# Mutating a helical minibinder against a fungal DUF2421 protein

The target was a DUF2421 domain-containing protein from Agaricomycetes, possibly represented here by a single domain. Its site was a helical surface of hydrophobic side chains bordered by charged ones, notably arginines.

Target sequence: MDDELSLVPKPMRHYRAVILIIQKILDLMTGLRKIREHMPCKETVASVLKERREFISCICLSLFASEHVFRAQQPLPQFLPSARQALETLTSQIEAKTRRAIDEDVESFKGISLAYSVAECEVMGDMVDTIEELLELCRQLFEMSLEEGPGMPGEGWFSTLGRG

Starting binder sequence: SLKDQIKAQIKAAKAEKKALKDSGDKSEKNKQMIKINEDEIDELEDLMEEVEENEAAEEGDEEKMMKLKIDFMLIVLKSMLKKYKLN

The predicted pose of the binder on its target:
């Protein structure tokens, strides 16, 4: 018996992949909420508030766009803000402020507060990795092609989603 | 804005619910799909109230708004997961 034909239909494989990715993102998001709820000092959060807001917004937009790909069978928008770049900016700022706080003996970046910051960064990293997998799956399932380029049936669509 | 995203999501869920009802499909799977969309709509309407209360507050809380964005994503993720497990 041929293993590639071992009785899992191709549509079933795609649904299984979606289920696993969505479950992983859900678990990571739940973990992020718990870390933020138990963060011991609001000054730690406030020090990078702008960068955190941008990261959360990028994640939210990526999930929103992905959900519309599946629900409405619409193509992914050609332009989505990079959650990876937003994460790199955020973690660079966290690292810079953690280093300064250690040098200046600021309690908000010592001990337990540092452990929560490290855990948050790990969860955010895993979340970006998983969201990138989701976006790639969306592209594969609906055959969105970067090479077909200017055929953009969602141009007004971008105005609706991205206009702030 | 988060409000715009919630409104768009409610509109999409209502449209899907209506299409499922209009299909004439009486299967248990279809009934469960309708229920998932109804629950999503209810949760999103509750979330919209929280967002509107936070915006109306004299000192809009940016940390609270980020928590509400996370709540939005959790609602959407849970609904997506339920739908895909049915298929």
């Amino acid at each position: 018996m041929d293993d590639e034909l071992s009785l899992v239909p191709k549509p079933m494989r795609h649904y299984r992949a979606v289920i696993l990715i969505i479950q992983k993102i859900l678990d990571l998001m739940t973990g992020l909420r718990k870390i933020r709820e138990h963060m011991p000092c609001k000054e730690t959060v406030a020090s990078v508030l702008k960068e955190r807001r941008e990261f959360i917004s990028c994640i939210c937009l990526s999930l929103f766009a992905s959900e519309h790909v599946f629900r409405a069978q619409q193509p992914l928008p050609q332009f989505l803000p990079s959650a990876r770049q937003a994460l790199e900016t955020l973690t660079s700022q966290i690292e810079a402020k953690t280093r300064r706080a250690i040098d200046e003996d600021v309690e908000s970046f010592k001990g337990i507060s540092l452990a929560y910051s490290v855990a948050e960064c790990e969860v955010m990293g895993d979340m970006v990795d998983t969201i990138e997998e989701l976006l790639e799956l969306c592209r594969q399932l609906f055959e969105m092609s970067l090479e077909e380029g200017p055929g953009m049936p969602g141009e007004g669509w971008f105005s609706t989603l991205g206009r702030g | 804005s988060l409000k715009d995203q919630i409104k768009a999501q409610i509109k999409a869920a209502k449209a899907e619910k209506k299409a499922l009802k209009d299909s004439g499909d009486k299967s248990e799977k279809n009934k469960q799909m309708i229920k998932i969309n109804e629950d999503e709509i209810d949760e999103l309407e509750d979330l919209m109230e929280e967002v509107e209360e936070n915006e109306a507050a004299e000192e809009g809380d940016e940390e609270k708004m980020m928590k509400l964005k996370i709540d939005f994503m959790l609602i959407v993720l849970k609904s997506m997961l339920k739908k895909y497990k049915l298929n």

The 87-residue binder laid its third helix along target residues including Ile22, Leu26, Met29, Ile56, Leu63 and Phe70. Its first and second helices reached the flank formed by target Phe64, Glu67 and Arg71. All structures and changes in binding described here were predicted, and none was measured. Each trial was built on and compared with the working design, the best variant up to that point.

## 1. E40Q

E40Q left predicted affinity essentially unchanged and was not kept. In helix 2, binder Glu40 had formed a salt bridge with target Arg71 while lying near the like-charged target Glu67. Neutral glutamine made no persistent contact, so the lost attraction and the relieved repulsion may have cancelled.

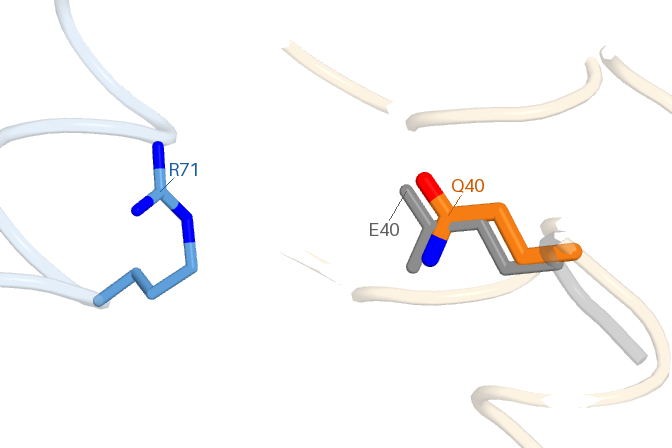
E40Q beside target Arg71, with the old side chain in gray, the new one in orange and target residues in blue. Each close-up shows one of several predicted models, with close polar atoms joined by dashes; the text counts only contacts that most of the models share.

## 2. A12L

Predicted affinity was lower with A12L, and alanine was retained. Binder Ala12, in helix 1, had rested against target Arg71, whereas leucine met target His68 instead. The larger, branched side chain probably fitted poorly in the space beside the arginine.

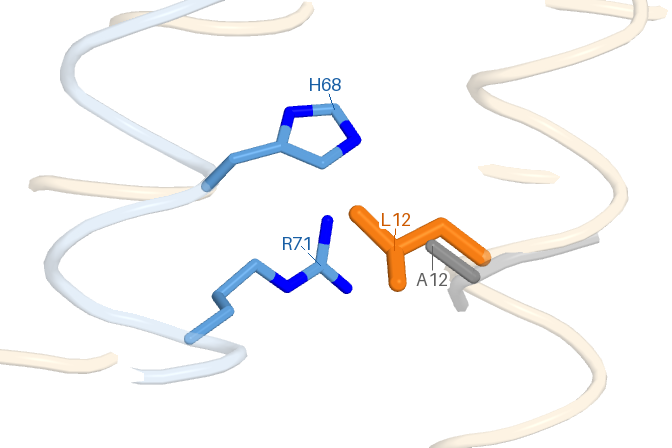
A12L with target His68 and Arg71.

## 3. Y84F

Y84F gave higher predicted affinity and became the working design. Near the end of helix 3, binder Tyr84 had contacted target Tyr15, Val18 and Phe70. Phenylalanine lay among target Val18, Ile19, Ile22, Phe70, Phe158 and Leu161, and its backbone hydrogen-bonded to target Tyr15. Binder Met80 and Lys83 also reached target Phe158, while binder Asn87 lost contact with target Tyr15. Removing the hydroxyl, which is costly to bury without a partner, probably let the ring settle into this hydrophobic pocket.

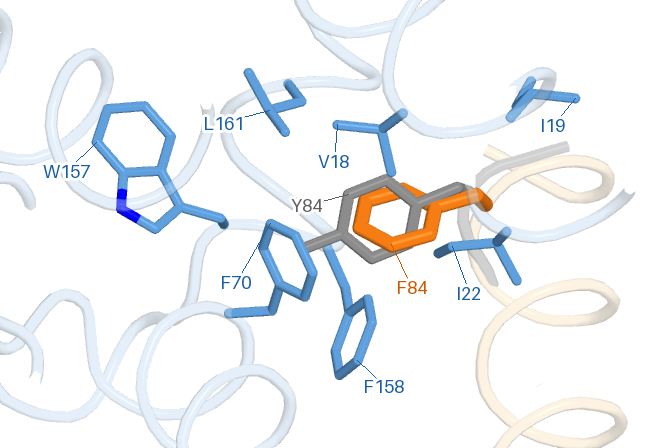
Y84F among target Val18, Ile19, Ile22, Phe70, Trp157, Phe158 and Leu161.

## 4. A12Q/K85M

A12Q/K85M lowered predicted affinity and was discarded. The binder adopted a different pose, in which its Gln12 had no lasting partner in place of target Arg71. Binder Lys85, at the end of helix 3, had touched target Ile19 and hydrogen-bonded to target Gln23; methionine instead lay against target Arg53 and Ile56, far along the site. Crowding at position 12 would agree with trial 2, but the two mutations were not separated.

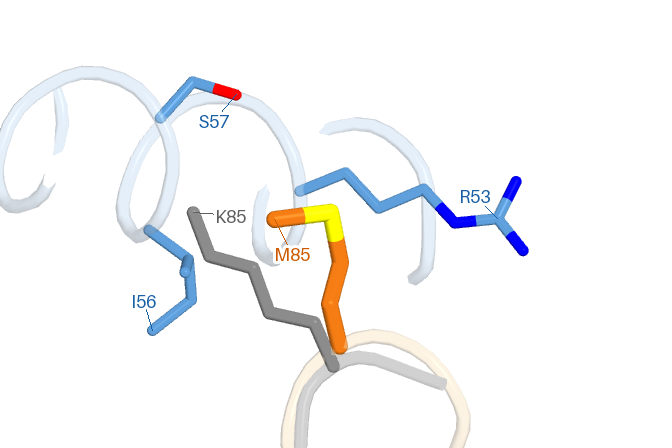
K85M with target Arg53, Ile56 and Ser57, the old binder superimposed on the new pose.

## 5. Q5M/V76L

With Q5M/V76L, predicted affinity was higher, and both mutations entered the working design. In helix 1, binder Gln5 had contacted target Phe64, and methionine extended this to target Cys60. In helix 3, binder Val76 had lain against target Glu67, whereas leucine met target Phe64. More nonpolar surface around that aromatic ring plausibly helped, although neither mutation could be credited alone.

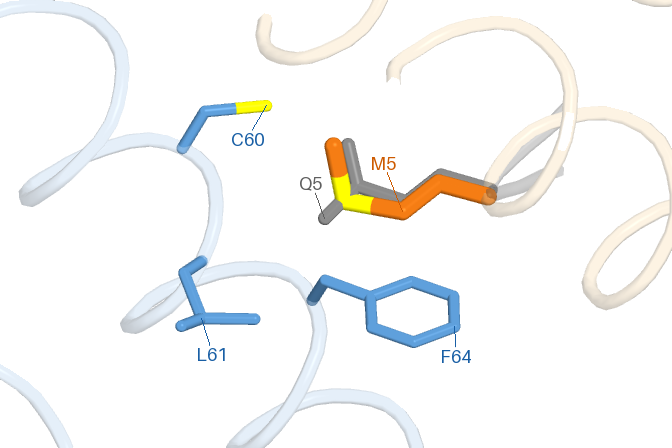
Q5M near target Cys60, Leu61 and Phe64.

## 6. E16Y

E16Y made no appreciable difference to predicted affinity and was set aside. Binder Glu16, in helix 1, gave up its salt bridge with target Arg71, and tyrosine leaned on target Phe158. Binder Glu40 also lost its bridge to that arginine, while binder Lys83 moved away from it and paired with target Glu67. The new aromatic contact and ion pair may have offset the losses.

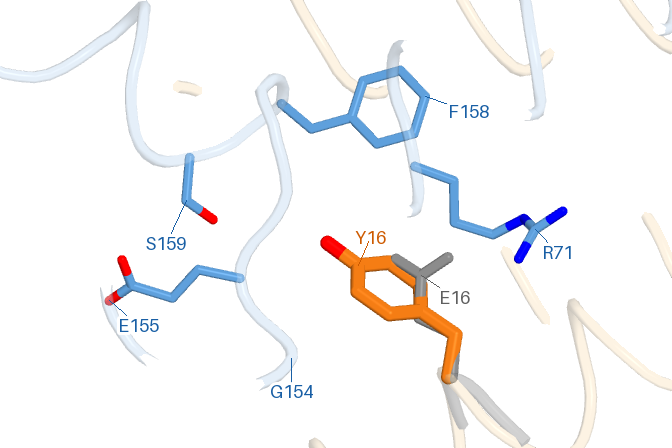
E16Y with target Arg71, Gly154, Glu155, Phe158 and Ser159.

## 7. M5V

Predicted affinity held level with M5V, so methionine stayed. Valine at binder position 5 still touched target Phe64 but no longer reached target Cys60. Contact with the target's aromatic ring also passed from binder Ala8 to binder Gln9. The cysteine contact gained in trial 5 therefore appeared dispensable.

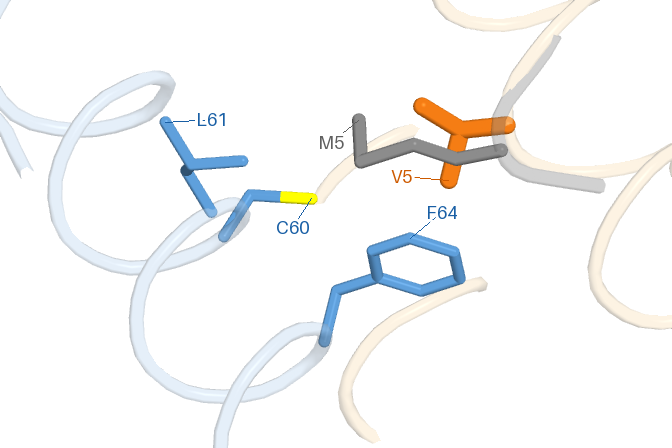
M5V near target Cys60, Leu61 and Phe64.

## 8. D71E/F84Q

D71E/F84Q produced much lower predicted affinity and was rejected. The pose changed: binder Asp71, in helix 3, had formed a salt bridge with target Arg33, but its glutamate replacement lay against target Arg71. Binder Gln84 sat by target Met29 and Ile56, away from the pocket that phenylalanine had filled. Replacing a buried ring with a polar amide was the likelier cause, though the longer acid could have contributed.

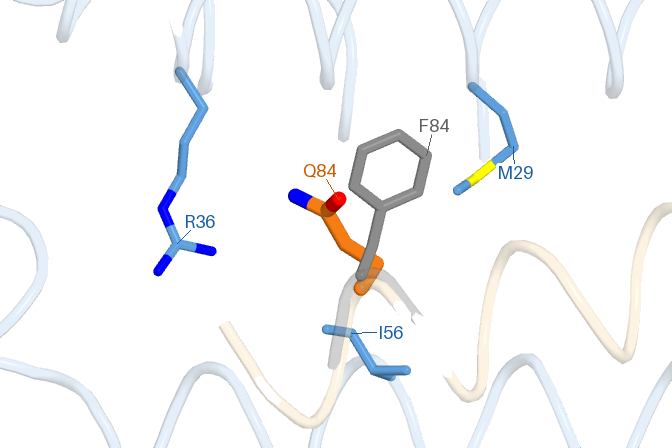
F84Q with target Met29, Arg36 and Ile56, the old binder superimposed on the new pose.

## 9. L74S/K78A

L74S/K78A had little effect on predicted affinity and was not carried forward. In helix 3, binder Leu74 had covered target Met29 and Arg33, and serine hydrogen-bonded to the arginine instead. Binder Lys78 had lain along target Leu26, which alanine only grazed. Several nearby contacts also shifted. The hydrogen bond may have compensated for lost packing, or both positions may have been peripheral.

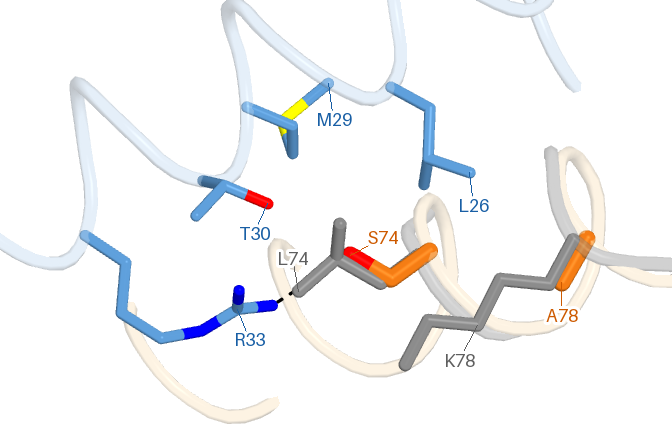
L74S/K78A with target Leu26, Met29, Thr30 and Arg33.

## 10. E16D/K85Y

Predicted affinity was about the same for E16D/K85Y, and the working design stood. The shorter acid at binder position 16 preserved the salt bridge with target Arg71, and binder Tyr85 contacted target Ile19 as lysine had. The backbone hydrogen bond from binder Phe84 to target Tyr15 disappeared without evident cost. Position 85 thus did not seem to require a positive charge.

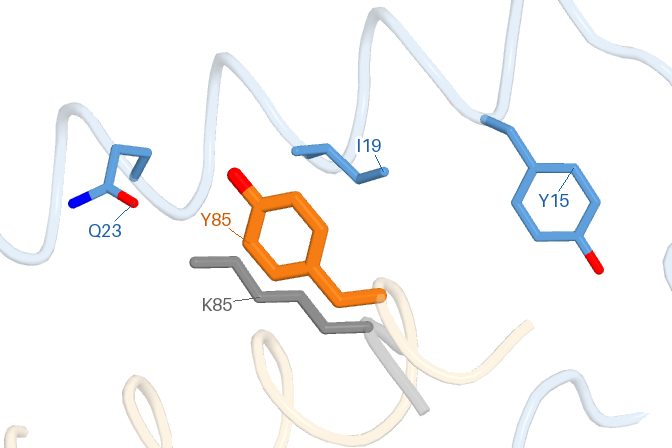
K85Y beside target Tyr15, Ile19 and Gln23.

## 11. L76S

L76S neither raised nor lowered predicted affinity appreciably, and leucine remained. Serine at binder position 76 lost the contact with target Phe64 and found no stable replacement, while binder Met5 gained contact with target Leu61. Together with trial 7, this suggested that either residue introduced in trial 5 could be shortened while the other remained. The contacts left the source of that earlier gain unresolved.

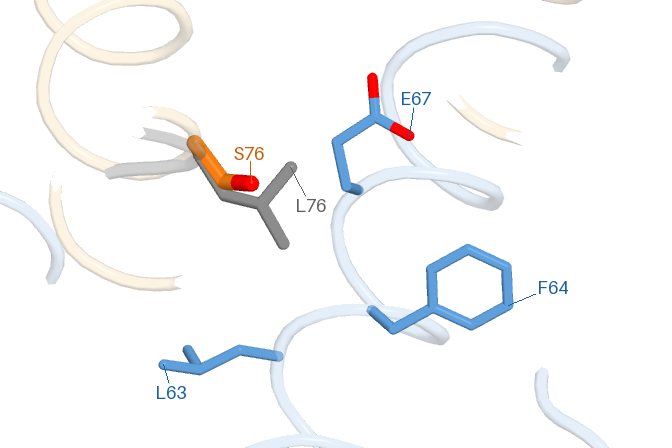
L76S near target Leu63, Phe64 and Glu67.

## 12. E16D/N37Q

No clear change in predicted affinity followed E16D/N37Q, which was dropped. Binder Asp16 again kept the salt bridge with target Arg71, and in helix 2 binder Gln37 hydrogen-bonded to the same arginine as asparagine had. A long, flexible arginine can presumably accommodate partners that differ by one methylene group.

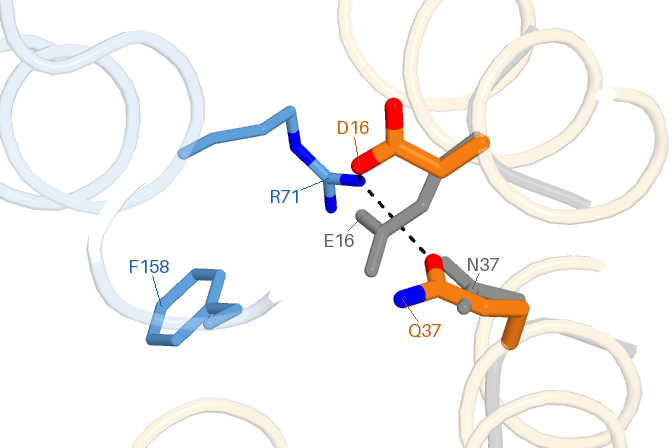
E16D/N37Q with target Arg71 and Phe158.

## 13. A12G

A12G left predicted affinity where it was and was not adopted. The methyl contact between binder Ala12 and target Arg71 gave way to a hydrogen bond from the glycine backbone. Since both variants with larger residues here had fared worse, smallness seemed more important than the methyl group itself.

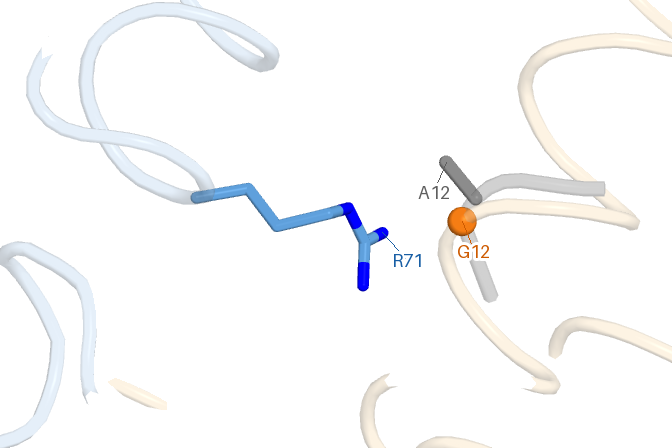
A12G beside target Arg71.

## 14. A13F/E63M

Predicted affinity for A13F/E63M matched that of the working design, which was retained. In helix 1, binder Ala13 had scarcely reached target Arg71; phenylalanine lay against it, while binder Glu16 lost its salt bridge there. Early in helix 3, binder Glu63 had paired with target Arg36, and methionine touched target Val45 instead. Added packing apparently balanced the lost ion pairs.

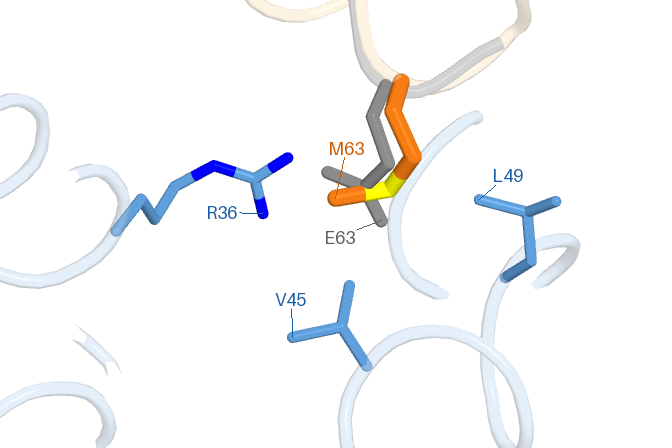
E63M with target Arg36, Val45 and Leu49.

## 15. A8E/E63R

A8E/E63R was likewise neutral for predicted affinity and was not kept. In helix 1, binder Glu8 contacted target Phe64 as alanine had. Charge reversal at binder position 63 removed the salt bridge with target Arg36, and the new arginine lay against target Val45. Having now been lost twice without a net penalty, that bridge probably contributed little.

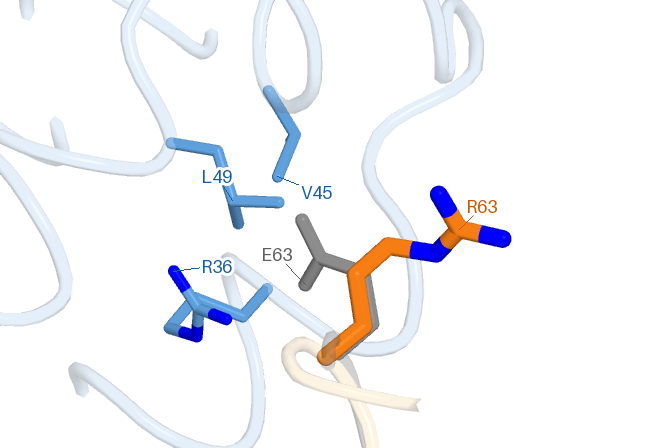
E63R with target Arg36, Val45 and Leu49.

## 16. L74M

With L74M, predicted affinity stayed about level, and leucine was kept. Methionine at binder position 74 maintained the contacts with target Met29 and Arg33 and added target Leu26 and Thr30. Wider contact brought no benefit, consistent with a permissive position that had also accepted serine in trial 9.

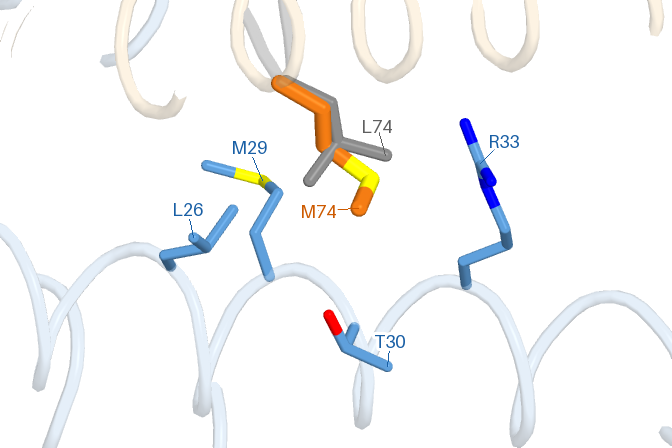
L74M with target Leu26, Met29, Thr30 and Arg33.

## 17. M66L

M66L did not noticeably alter predicted affinity and was passed over. In helix 3, leucine at binder position 66 preserved the methionine's contacts with target Arg36, Leu49, Arg53 and Ile56, losing only target Arg52. Either nonpolar side chain seemed adequate for this patch of aliphatic residues and arginine stems.

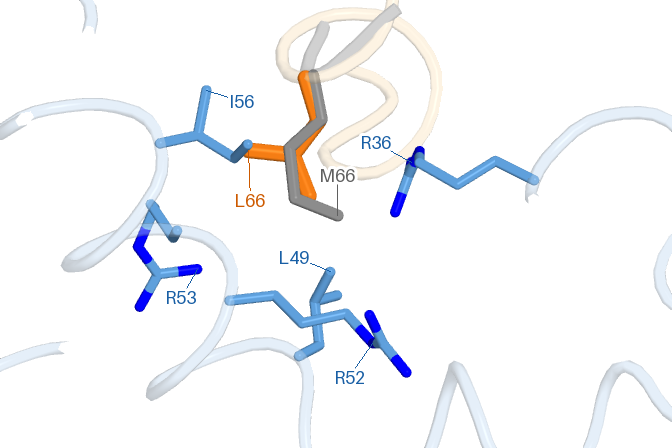
M66L among target Arg36, Leu49, Arg52, Arg53 and Ile56.

## 18. K83F

Predicted affinity was effectively unchanged by K83F, so lysine remained. Binder Lys83, late in helix 3, had touched target Phe158 while lying near the like-charged target Arg71. Phenylalanine kept the contact and removed the repulsion, but binder Ala12 lost touch with that arginine, and binder Lys67 came near target Arg33. These small changes may have cancelled.

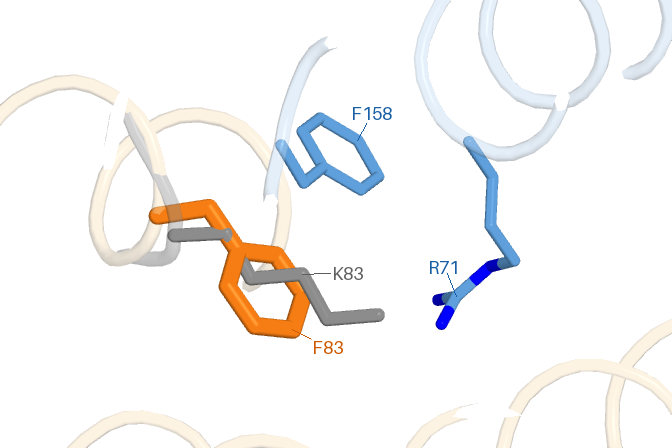
K83F with target Arg71 and Phe158.

## The final design

The best design overall carried Q5M/V76L/Y84F, from trials 3 and 5. Its predicted affinity was much higher than that of the starting binder, and its interface was modelled with confidence.

Final binder sequence: SLKDMIKAQIKAAKAEKKALKDSGDKSEKNKQMIKINEDEIDELEDLMEEVEENEAAEEGDEEKMMKLKIDFMLILLKSMLKKFKLN

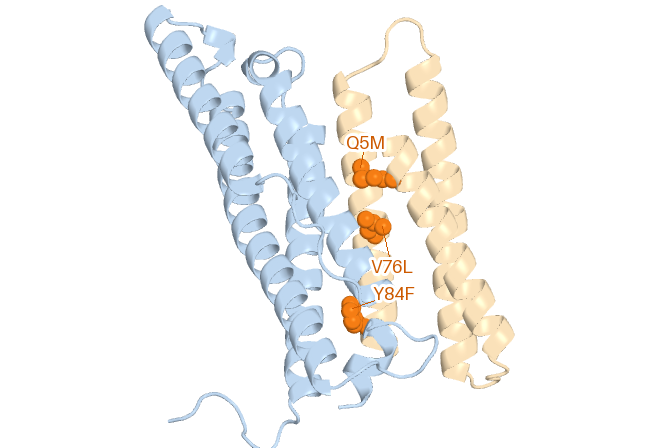
The final complex, with the target in pale blue, the binder in pale orange and the side chains that differ from the start as orange spheres.

## What the predictions favored

The predictions favored a hydrophobic face on binder helix 3, anchored by phenylalanine at position 84 in the pocket of target Val18, Ile19, Ile22, Phe70, Phe158 and Leu161. Binder Ile70, Phe72, Met73, Leu77, Met80 and Leu81 formed the rest of that face but were never varied. Methionine or leucine served at binder position 66. Around target Phe64, methionine at binder position 5 and leucine at 76 were favored as a pair, although either could be shortened alone.

Binder position 12 did best with alanine or glycine. The features to avoid were a larger side chain there and a polar group at position 84, with the caveat that glutamine at either position was tested only alongside another mutation. Binder Asp71, paired with target Arg33, was safest left in place, since its only replacement came in the variant with much lower predicted affinity. Binder positions 16, 40, 63, 74 and 83 tolerated changes in charge or size, and neither extra contacts nor relief of like charges there raised predicted affinity.